How does an antibody hold a surface that mixes opposite charges with exposed hydrocarbon? That was the problem posed by this site on tropinone reductase I from Oryza, where a helix rich in arginines and carboxylates lay beside nonpolar strand and loop residues. Every structure here came from computation, and each shift in binding was a prediction, never a measurement.

The target sequence was: MASSGAGRDERWILAGATALVTGGSKGIGRAIVEELVGFGSTVHTCARSEAELSRCQEELTAKGLAVSFSVCDVSVRTDREELVSRVRELFGGKLNILIFTIW

The starting antibody Fv was: VH: QVQLQQSGAELVKPGASVKLSCKASGYTFTLYDMQWVKQRPGQGLEWIGEIYPLFGTINYNQKFKGKATLTVDTSSSTAYMQLSSLTSEDSAVYYCANLRVSSAYWGQGTTLTVSS VL: DVVMTQTPLSLPVSLGDQASISCRSSQSYDEEYSLRRVHWYLQKPGQSPKLLIYKGSNRASGVPDRFSGSGSGTDFTLKISRVEAEDLGVYFCSQEANFRLTFGGGTKLEIK

Computed backbone of the complex, before any changes:
């Protein structure tokens, strides 16, 4: 169970880890993105539309959290392939954490 | 350089099961979907399902649930499809395919004949 | 479920003719992205299918510019401006969405 934000300083630190979280613009995926960035991970996430990503970006920026984004409908094969290719580019071929969520 | 080498032709009796293989080379196996497709003689292509090792997901065409079981062995870069309770309707060529965005790689096909 | 209907089933042509193959989806997805979910394959006799057109209108590597794809909504078209002998075979469209891949029934391009 996720702890409150007050306990984060005493938890495991993920500095330098790279992560892809699909469906990270809202809901459980969004919460996971925020926690991973808070522990020092470099995080990439996706959402189905540009409007959704822009809204998410504004909200995370307001919290001081930096996350990279792409548009991807994970139910569409070519979108998944493009997402993987993008992540390989961004992370220099290294991905430490993968969390797949469906919206 | 990408190659998908499928196992050889199979002749089996009705009611049996068979496990077809598709060995991949020339790319990082775990990063890409593997698709399986059926083609009966003189007929079109019928999607069976996909297995995506990176995401740990398997998606089946509803028609093939209970008929086909998709697995992978990442240490040998090999995808497998088991077909169960075989009938003459299962006689076909079966393809594995790595379908990317701007390119596609298909295995050579495995002919399965179900005959009494 | 989604059905892709190809017409015609058989398309006899003379070499040098134009050819047009139609594919219709039973369901429209997001209109902005409907074309990008459609791909075209050619299967020559005795061979595995090969990708011709991806995302509705983009030619795969090595595919001559006499092939073009277009469409919107539920209607998609593959055109061959001047048919050559190497173009003979069965053409399939496909659509992808909702964790599924669906093929059309195929169009056999053959010499009359």
């Amino acid at each position: 169970m996720a702890s409150s934000g007050a306990g984060r300083d005493e938890r495991w630190i993920l500095a330098g880890a790279t992560a892809l979280v699909t469906g990270g613009s809202k809901g459980i995926g969004r919460a996971i993105v925020e926690e991973l960035v808070g522990f020092g991970s470099t995080v990439h996430t996706c959402a189905r539309s540009e409007a959704e990503l822009s809204r998410c970006q504004e909200e995370l920026t307001a919290k001081g959290l930096a996350v990279s984004f792409s548009v991807c409908d994970v139910s569409v094969r070519t979108d998944r392939e493009e997402l993987v290719s993008r992540v390989r580019e961004l992370f220099g071929g290294k991905l430490n954490i993968l969390i797949f969520t469906i919206w | 350089q990408v190659q998908l080498q499928q196992s050889g032709a199979e002749l089996v009796k009705p009611g049996a099961s068979v496990k077809l293989s598709c060995k991949a080379s020339g790319y990082t196996f775990t990063l890409y979907d593997m698709q399986w497709v059926k083609q009966r003689p003189g007929q079109g292509l019928e999607w069976i399902g996909e297995i995506y090792p990176l995401f740990g997901t398997i998606n089946y065409n509803q028609k093939f649930k209970g008929k086909a079981t998709l697995t992978v062995d990442t240490s040998s870069s090999t995808a497998y499809m088991q077909l169960s309770s075989l009938t003459s309707e299962d006689s076909a060529v079966y393809y594995c395919a790595n379908l990317r965005v701007s390119s596609a790689y298909w295995g050579q096909g495995t002919t399965l004949t179900v005959s009494s | 479920d989604v059905v892709m209907t190809q017409t015609p089933l058989s398309l006899p042509v003379s070499l040098g003719d134009q050819a047009s193959i139609s594919c219709r989806s039973s369901q429209s997805y997001d209109e902005e992205y409907s074309l990008r979910r459609v791909h075209w394959y050619l299967q020559k006799p005795g061979q595995s299918p090969k990708l011709l057109i991806y995302k509705g209108s983009n030619r795969a590597s090595g595919v001559p510019d006499r092939f073009s794809g277009s469409g919107s909504g539920t209607d998609f078209t593959l055109k061959i401006s001047r048919v050559e002998a190497e173009d003979l075979g069965v053409y399939f469209c496909s659509q992808e969405a909702n964790f599924r891949l669906t093929f059309g029934g195929g169009t056999k391009l053959e010499i009359k």

Numbering ran sequentially along each chain. Binder residues carry VH or VL, and unlabelled residues belong to the target. Each round was compared with the parent, the best design up to that point.

In the opening round, the variant carrying VH p.Tyr52Phe and VH p.Leu99Arg lost predicted affinity. In the parent, VH Tyr52 lay against Arg80, while VH Leu99 rested on Arg77 and hydrogen-bonded to it through the backbone. The variant could not be placed reliably. Putting an arginine beside Arg77 may have caused repulsion, but the missing tyrosine hydroxyl could also have mattered.

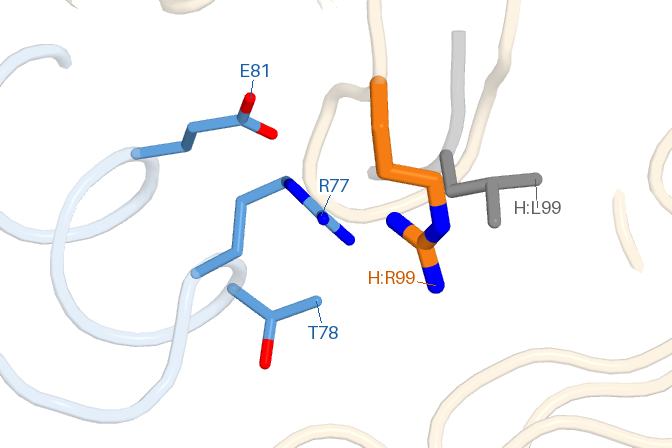
VH p.Leu99Arg is shown near Arg77, Thr78 and Glu81, with the old side chain gray, the new one orange and target residues blue. These views use one predicted model apiece and draw its polar contacts as dashes; the text goes by what most predictions agree on, which may be fewer bonds.

With the parent as the baseline, VH p.Val101Ser plus VL p.Phe99Gly lowered predicted affinity. VH Val101, in CDR-H3, had touched Thr78, Glu81 and Glu82. VL Phe99, in CDR-L3, had covered Val74, Ser75, Phe100 and Ile102, and paired its backbone with that of Ser75. No dependable binding mode emerged. Both substitutions removed nonpolar surface, and either could have been responsible.

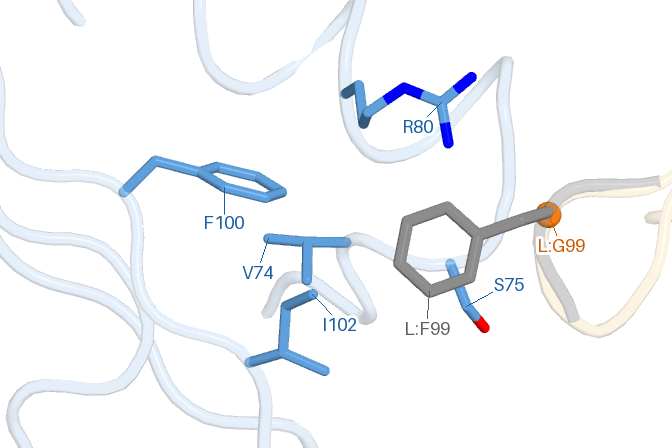
VL p.Phe99Gly is overlaid on the parent's pose near Val74, Ser75, Phe100 and Ile102.

As for VL p.Ala97Gly, the binder ended up binding better in the model. Alanine and glycine alike only grazed Ser75 and Val76, so the contacts did not explain the gain. Glycine permits more backbone conformations, which perhaps helped CDR-L3 settle. This variant became the parent.

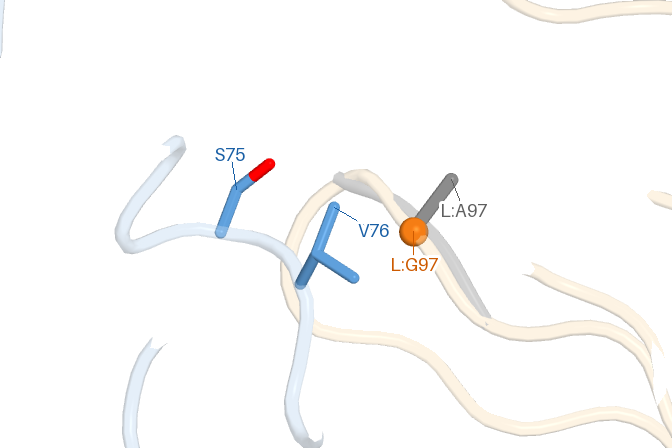
VL p.Ala97Gly is shown beside Ser75 and Val76.

When the binder took on VH p.Leu54Phe and VL p.Asn98Asp, the result was a predicted improvement in binding. The leucine in CDR-H2 had reached Val84 and Leu98. Phenylalanine kept both and added Leu20 and Leu95, while neighbouring VH Phe55 picked up Leu83. VL Asp98 made the same backbone hydrogen bonds to Ser75 as the asparagine had. Fuller coverage of the hydrophobic patch was a plausible explanation, although the two effects were not separated. Both substitutions were carried forward.

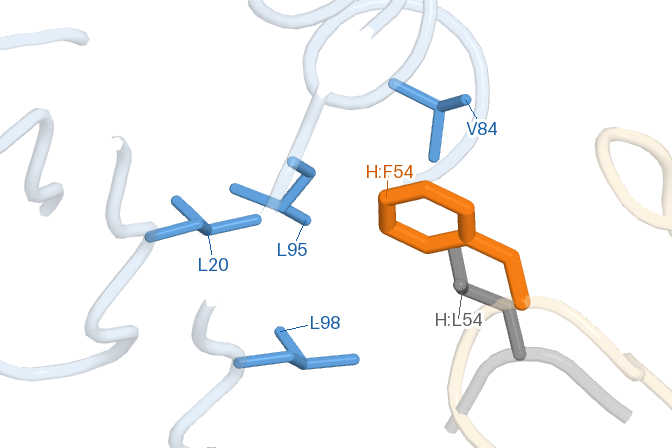
VH p.Leu54Phe is shown among Leu20, Val84, Leu95 and Leu98.

After VH p.Asp33Ser and VH p.Val101Thr, the computed affinity was far lower. VH Asp33, in CDR-H1, had formed a salt bridge with Arg80 and a backbone hydrogen bond to Glu81, and VH Val101 had touched Thr78 and Glu82. The model found no trustworthy pose. Serine removed a charge and threonine made a nonpolar contact more polar, but this round could not apportion the damage.

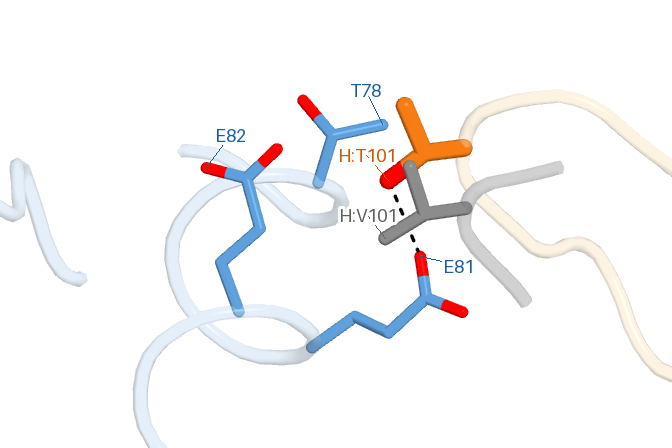
VH p.Val101Thr is shown near Thr78, Glu81 and Glu82.

Next came VH p.Asp33Ser alone, a large predicted regression from the parent. The aspartate had sat close to the like charge of Glu81, and serine replaced that awkward pairing with a hydrogen bond. However, the bridge to Arg80 disappeared, VH Phe54 lost Val84, and VH Phe55 lost Arg80 and Leu83. The salt bridge was apparently worth more than the nearby repulsion cost, perhaps because it also held the CDR-H2 rings in place.

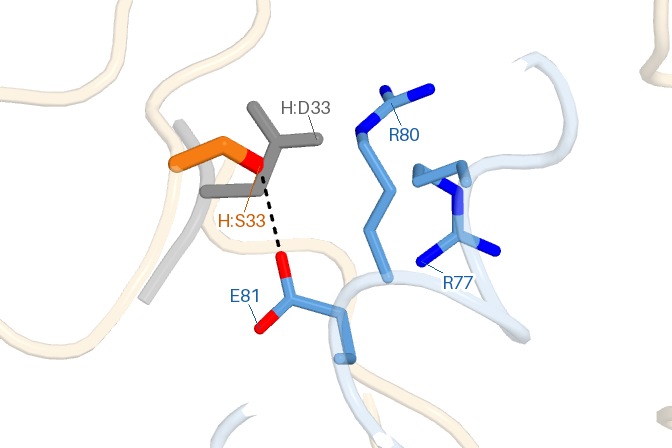
VH p.Asp33Ser is shown near Arg77, Arg80 and Glu81.

The variant combining VH p.Asp33Ser with VL p.Phe99Ser lost a great deal of predicted affinity. It gave up both the carboxylate facing Arg80 and the ring covering Val74, Phe100 and Ile102, and its position on the target became uncertain. Since the VH substitution was so costly alone, this said little about the VL serine itself.

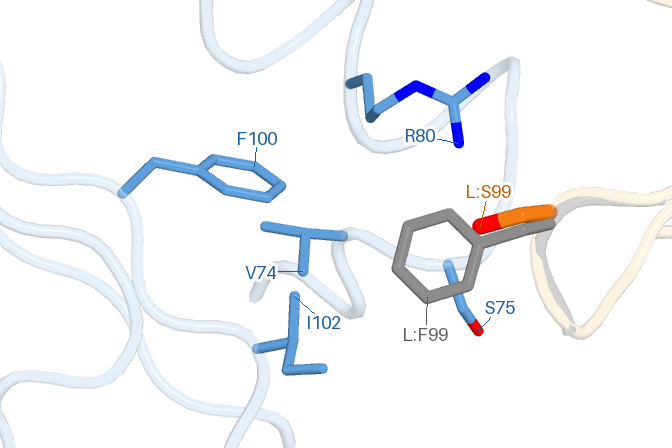
VL p.Phe99Ser is overlaid on the parent's pose near Val74, Ser75, Phe100 and Ile102.

Relative to the parent, VL p.Gly97Leu with VL p.Phe99Leu sharply lowered modelled affinity. VL Gly97 had only brushed Ser75 and Val76, while VL Phe99 lay across the nonpolar loop residues. No convincing complex remained to inspect. One leucine may have crowded CDR-L3, or the other may have been a poor stand-in for a flat ring.

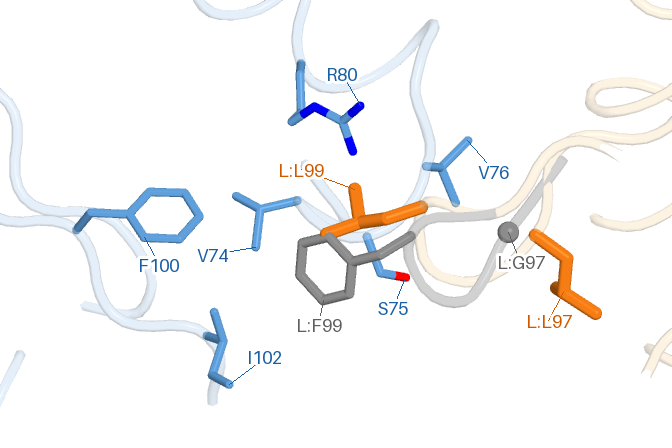
VL p.Gly97Leu and VL p.Phe99Leu are overlaid on the parent's pose near Val74, Ser75, Val76, Phe100 and Ile102.

With VH p.Phe54Val, the binder ended up binding worse in the prediction. Where phenylalanine had spanned Leu20, Val84, Leu95 and Leu98, valine reached only Leu98, and VH Phe55 let go of Leu83. Across valine, leucine and phenylalanine, coverage grew with side-chain size, suggesting that this patch needed reach as well as hydrophobicity.

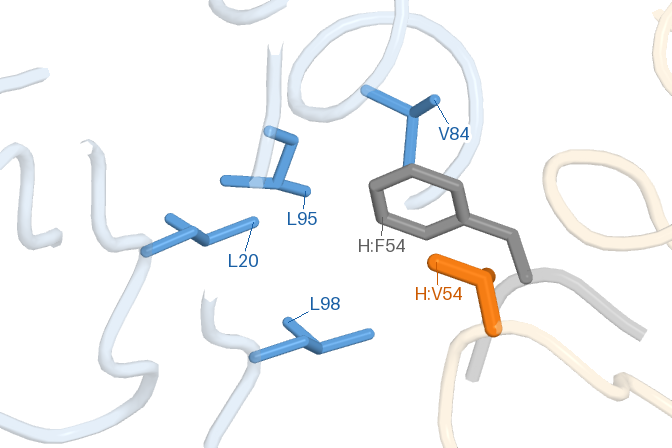
VH p.Phe54Val is shown near Leu20, Val84, Leu95 and Leu98.

Giving the binder VH p.Leu31Ser and VL p.Leu35Ser brought a predicted improvement in binding. VH Leu31 had leaned on Val84 and Arg88. Serine gave up Val84 but stayed against Arg88 and added a hydrogen bond to it, so a polar partner may have suited that arginine better. VL position 35 made no lasting target contact in either form, though an indirect contribution remained possible. Both serines entered the parent.

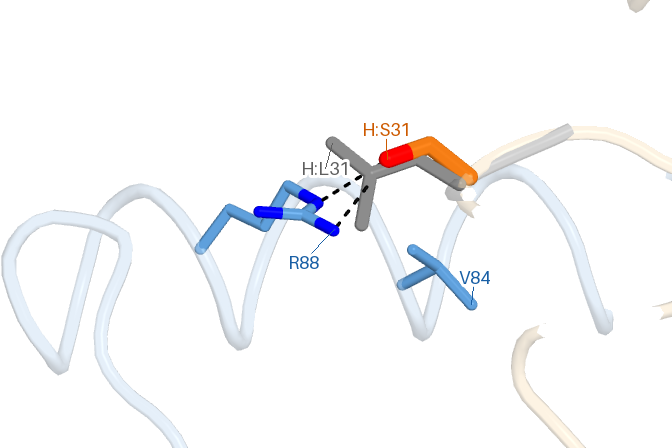
VH p.Leu31Ser is shown beside Val84 and Arg88.

After VH p.Gln35Asp and VH p.Val101His, the predicted affinity was much lower. VH Gln35 had hardly reached Arg77, whereas the new aspartate formed a salt bridge with it, as did VH Asp33 and VH Glu50. Meanwhile, VH Leu99 and VH Arg100 lost their backbone hydrogen bonds to Arg77, and VH Leu99 no longer rested on it. The histidine kept Thr78 and added a hydrogen bond to Glu81, but lost valine's packing against Glu81 and Glu82. The extra ion pairs seemingly could not repay a disturbed CDR-H3, or the cost of stripping water from clustered carboxylates.

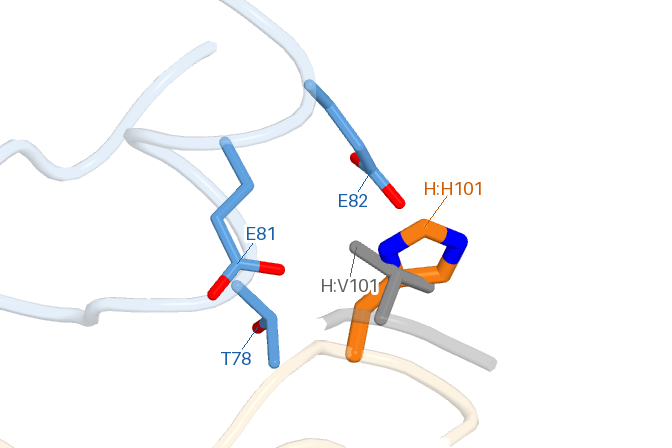
VH p.Val101His is shown near Thr78, Glu81 and Glu82.

Then came VH p.Tyr32Asn with VL p.Glu96Ile, a steep regression from the parent in computed binding. VH Tyr32 had by then been lying against Glu81. VL Glu96 had touched Val76, bridged to Arg77, and hydrogen-bonded to both the side chain and backbone of Thr78. The variant had no well-defined pose. Isoleucine could supply none of those polar side-chain interactions, making it a likely contributor, though the lost tyrosine ring may have counted too.

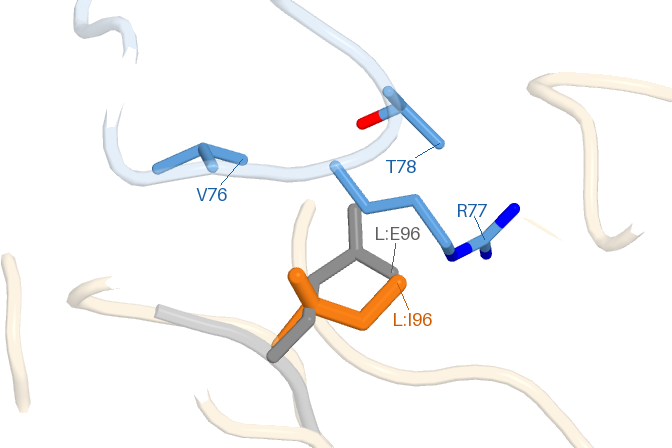
VL p.Glu96Ile is overlaid on the parent's pose near Val76, Arg77 and Thr78.

The VL p.Phe99Glu variant suffered a large loss of predicted affinity. The parent's ring had sat against Val74, Ser75 and Ile102, and with glutamate the binder could not be positioned with confidence. This single substitution showed that the position mattered in its own right, probably because a carboxylate was ill suited to a largely nonpolar surface. Together with the glycine, serine and leucine variants, it was consistent with a preference for the ring.

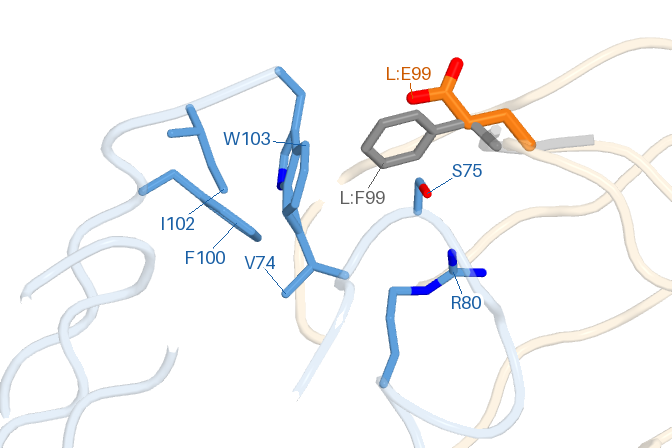
VL p.Phe99Glu is shown near Val74, Ser75, Phe100, Ile102 and Trp103.

Against the parent baseline, VH p.Tyr52Asp plus VL p.Glu96Asn greatly lowered predicted affinity. The tyrosine had lain along Arg80, but aspartate found no stable partner. The asparagine kept a hydrogen bond to Thr78 and lost the bridge to Arg77. The whole binder shifted, breaking the bridges from VH Asp33 and VH Glu50 to Arg80 and pulling VH Phe54 off Leu20. Placing an acid near an arginine thus did not guarantee an ion pair, although which substitution drove the shift was unresolved.

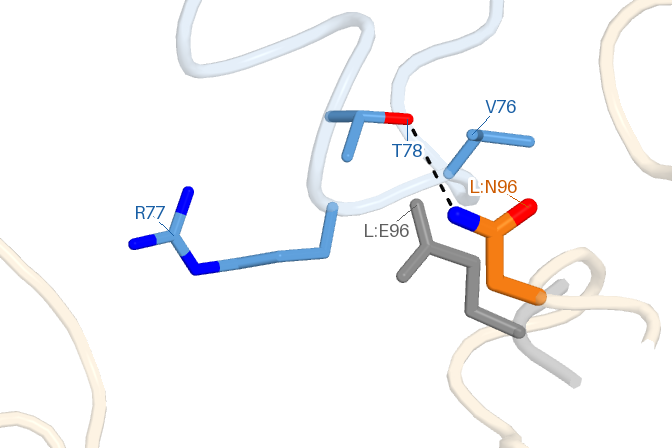
VL p.Glu96Asn is shown near Val76, Arg77 and Thr78.

As for VH p.Ser31Asp with VH p.Tyr32His, the binder ended up with better predicted binding. Aspartate turned serine's hydrogen bond with Arg88 into a salt bridge and restored contact with Val84. Histidine exchanged tyrosine's packing on Glu81 for a hydrogen bond, while VL Glu96 lost touch with Val76. CDR-H1 appeared to match the helix's charges more closely, but the credit belonged to the pair, and both were kept.

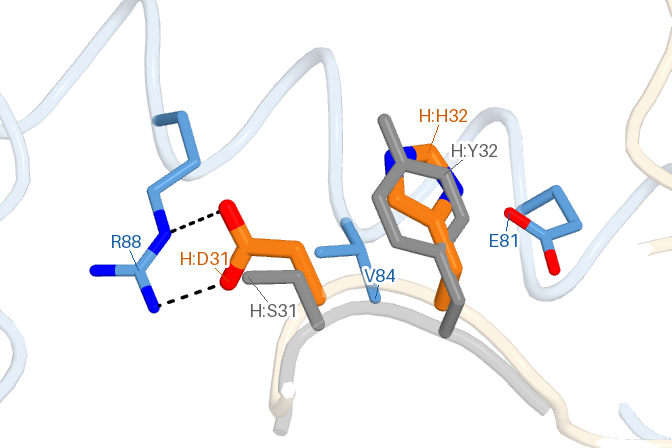
VH p.Ser31Asp and VH p.Tyr32His are shown near Glu81, Val84 and Arg88.

That variant was the best design overall, with a confidently modelled interface and far better predicted binding than the start. It carried VH p.Leu31Asp, p.Tyr32His and p.Leu54Phe, together with VL p.Leu35Ser, p.Ala97Gly and p.Asn98Asp.

Its sequence was: VH: QVQLQQSGAELVKPGASVKLSCKASGYTFTDHDMQWVKQRPGQGLEWIGEIYPFFGTINYNQKFKGKATLTVDTSSSTAYMQLSSLTSEDSAVYYCANLRVSSAYWGQGTTLTVSS VL: DVVMTQTPLSLPVSLGDQASISCRSSQSYDEEYSSRRVHWYLQKPGQSPKLLIYKGSNRASGVPDRFSGSGSGTDFTLKISRVEAEDLGVYFCSQEGDFRLTFGGGTKLEIK

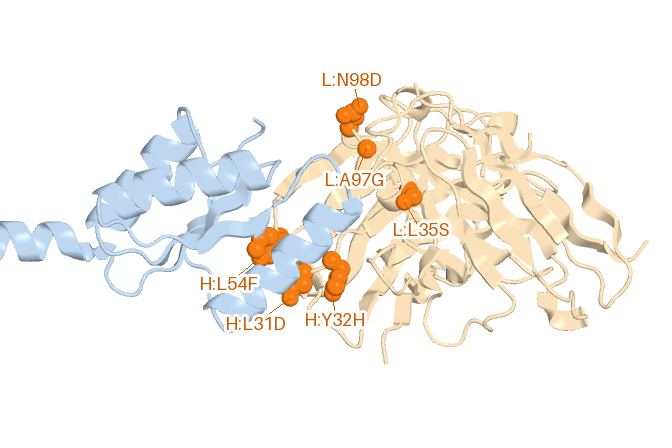
The whole final complex is shown with the target pale blue, the binder pale orange and side chains differing from the start as orange spheres.

So what did this target want? Along the helix, the predictions favored well-placed complementary charges: VH Asp33 and VH Glu50 at Arg80, VL Glu96 at Arg77 and Thr78, and VH Asp31 at Arg88, with VH His32 as a hydrogen-bonding partner for Glu81. VL Arg36 and VL Lys55 paired with Asp79 and Glu82, though neither was varied. On the nonpolar surfaces, they favored aromatic rings: VH Phe54 and VH Phe55 over the patch around Val84 and Leu98, and VL Phe99 against Val74 and Ile102. They also favored glycine at VL position 97.

The clearest things to avoid, by these predictions, were removing the charge at VH position 33, shrinking VH Phe54 to valine and putting an acid in place of VL Phe99. Paired substitutions argued more tentatively for keeping VH Tyr52, VH Leu99, VH Val101 and VL Glu96, and against adding salt bridges at the expense of the CDR-H3 backbone's hold on Arg77.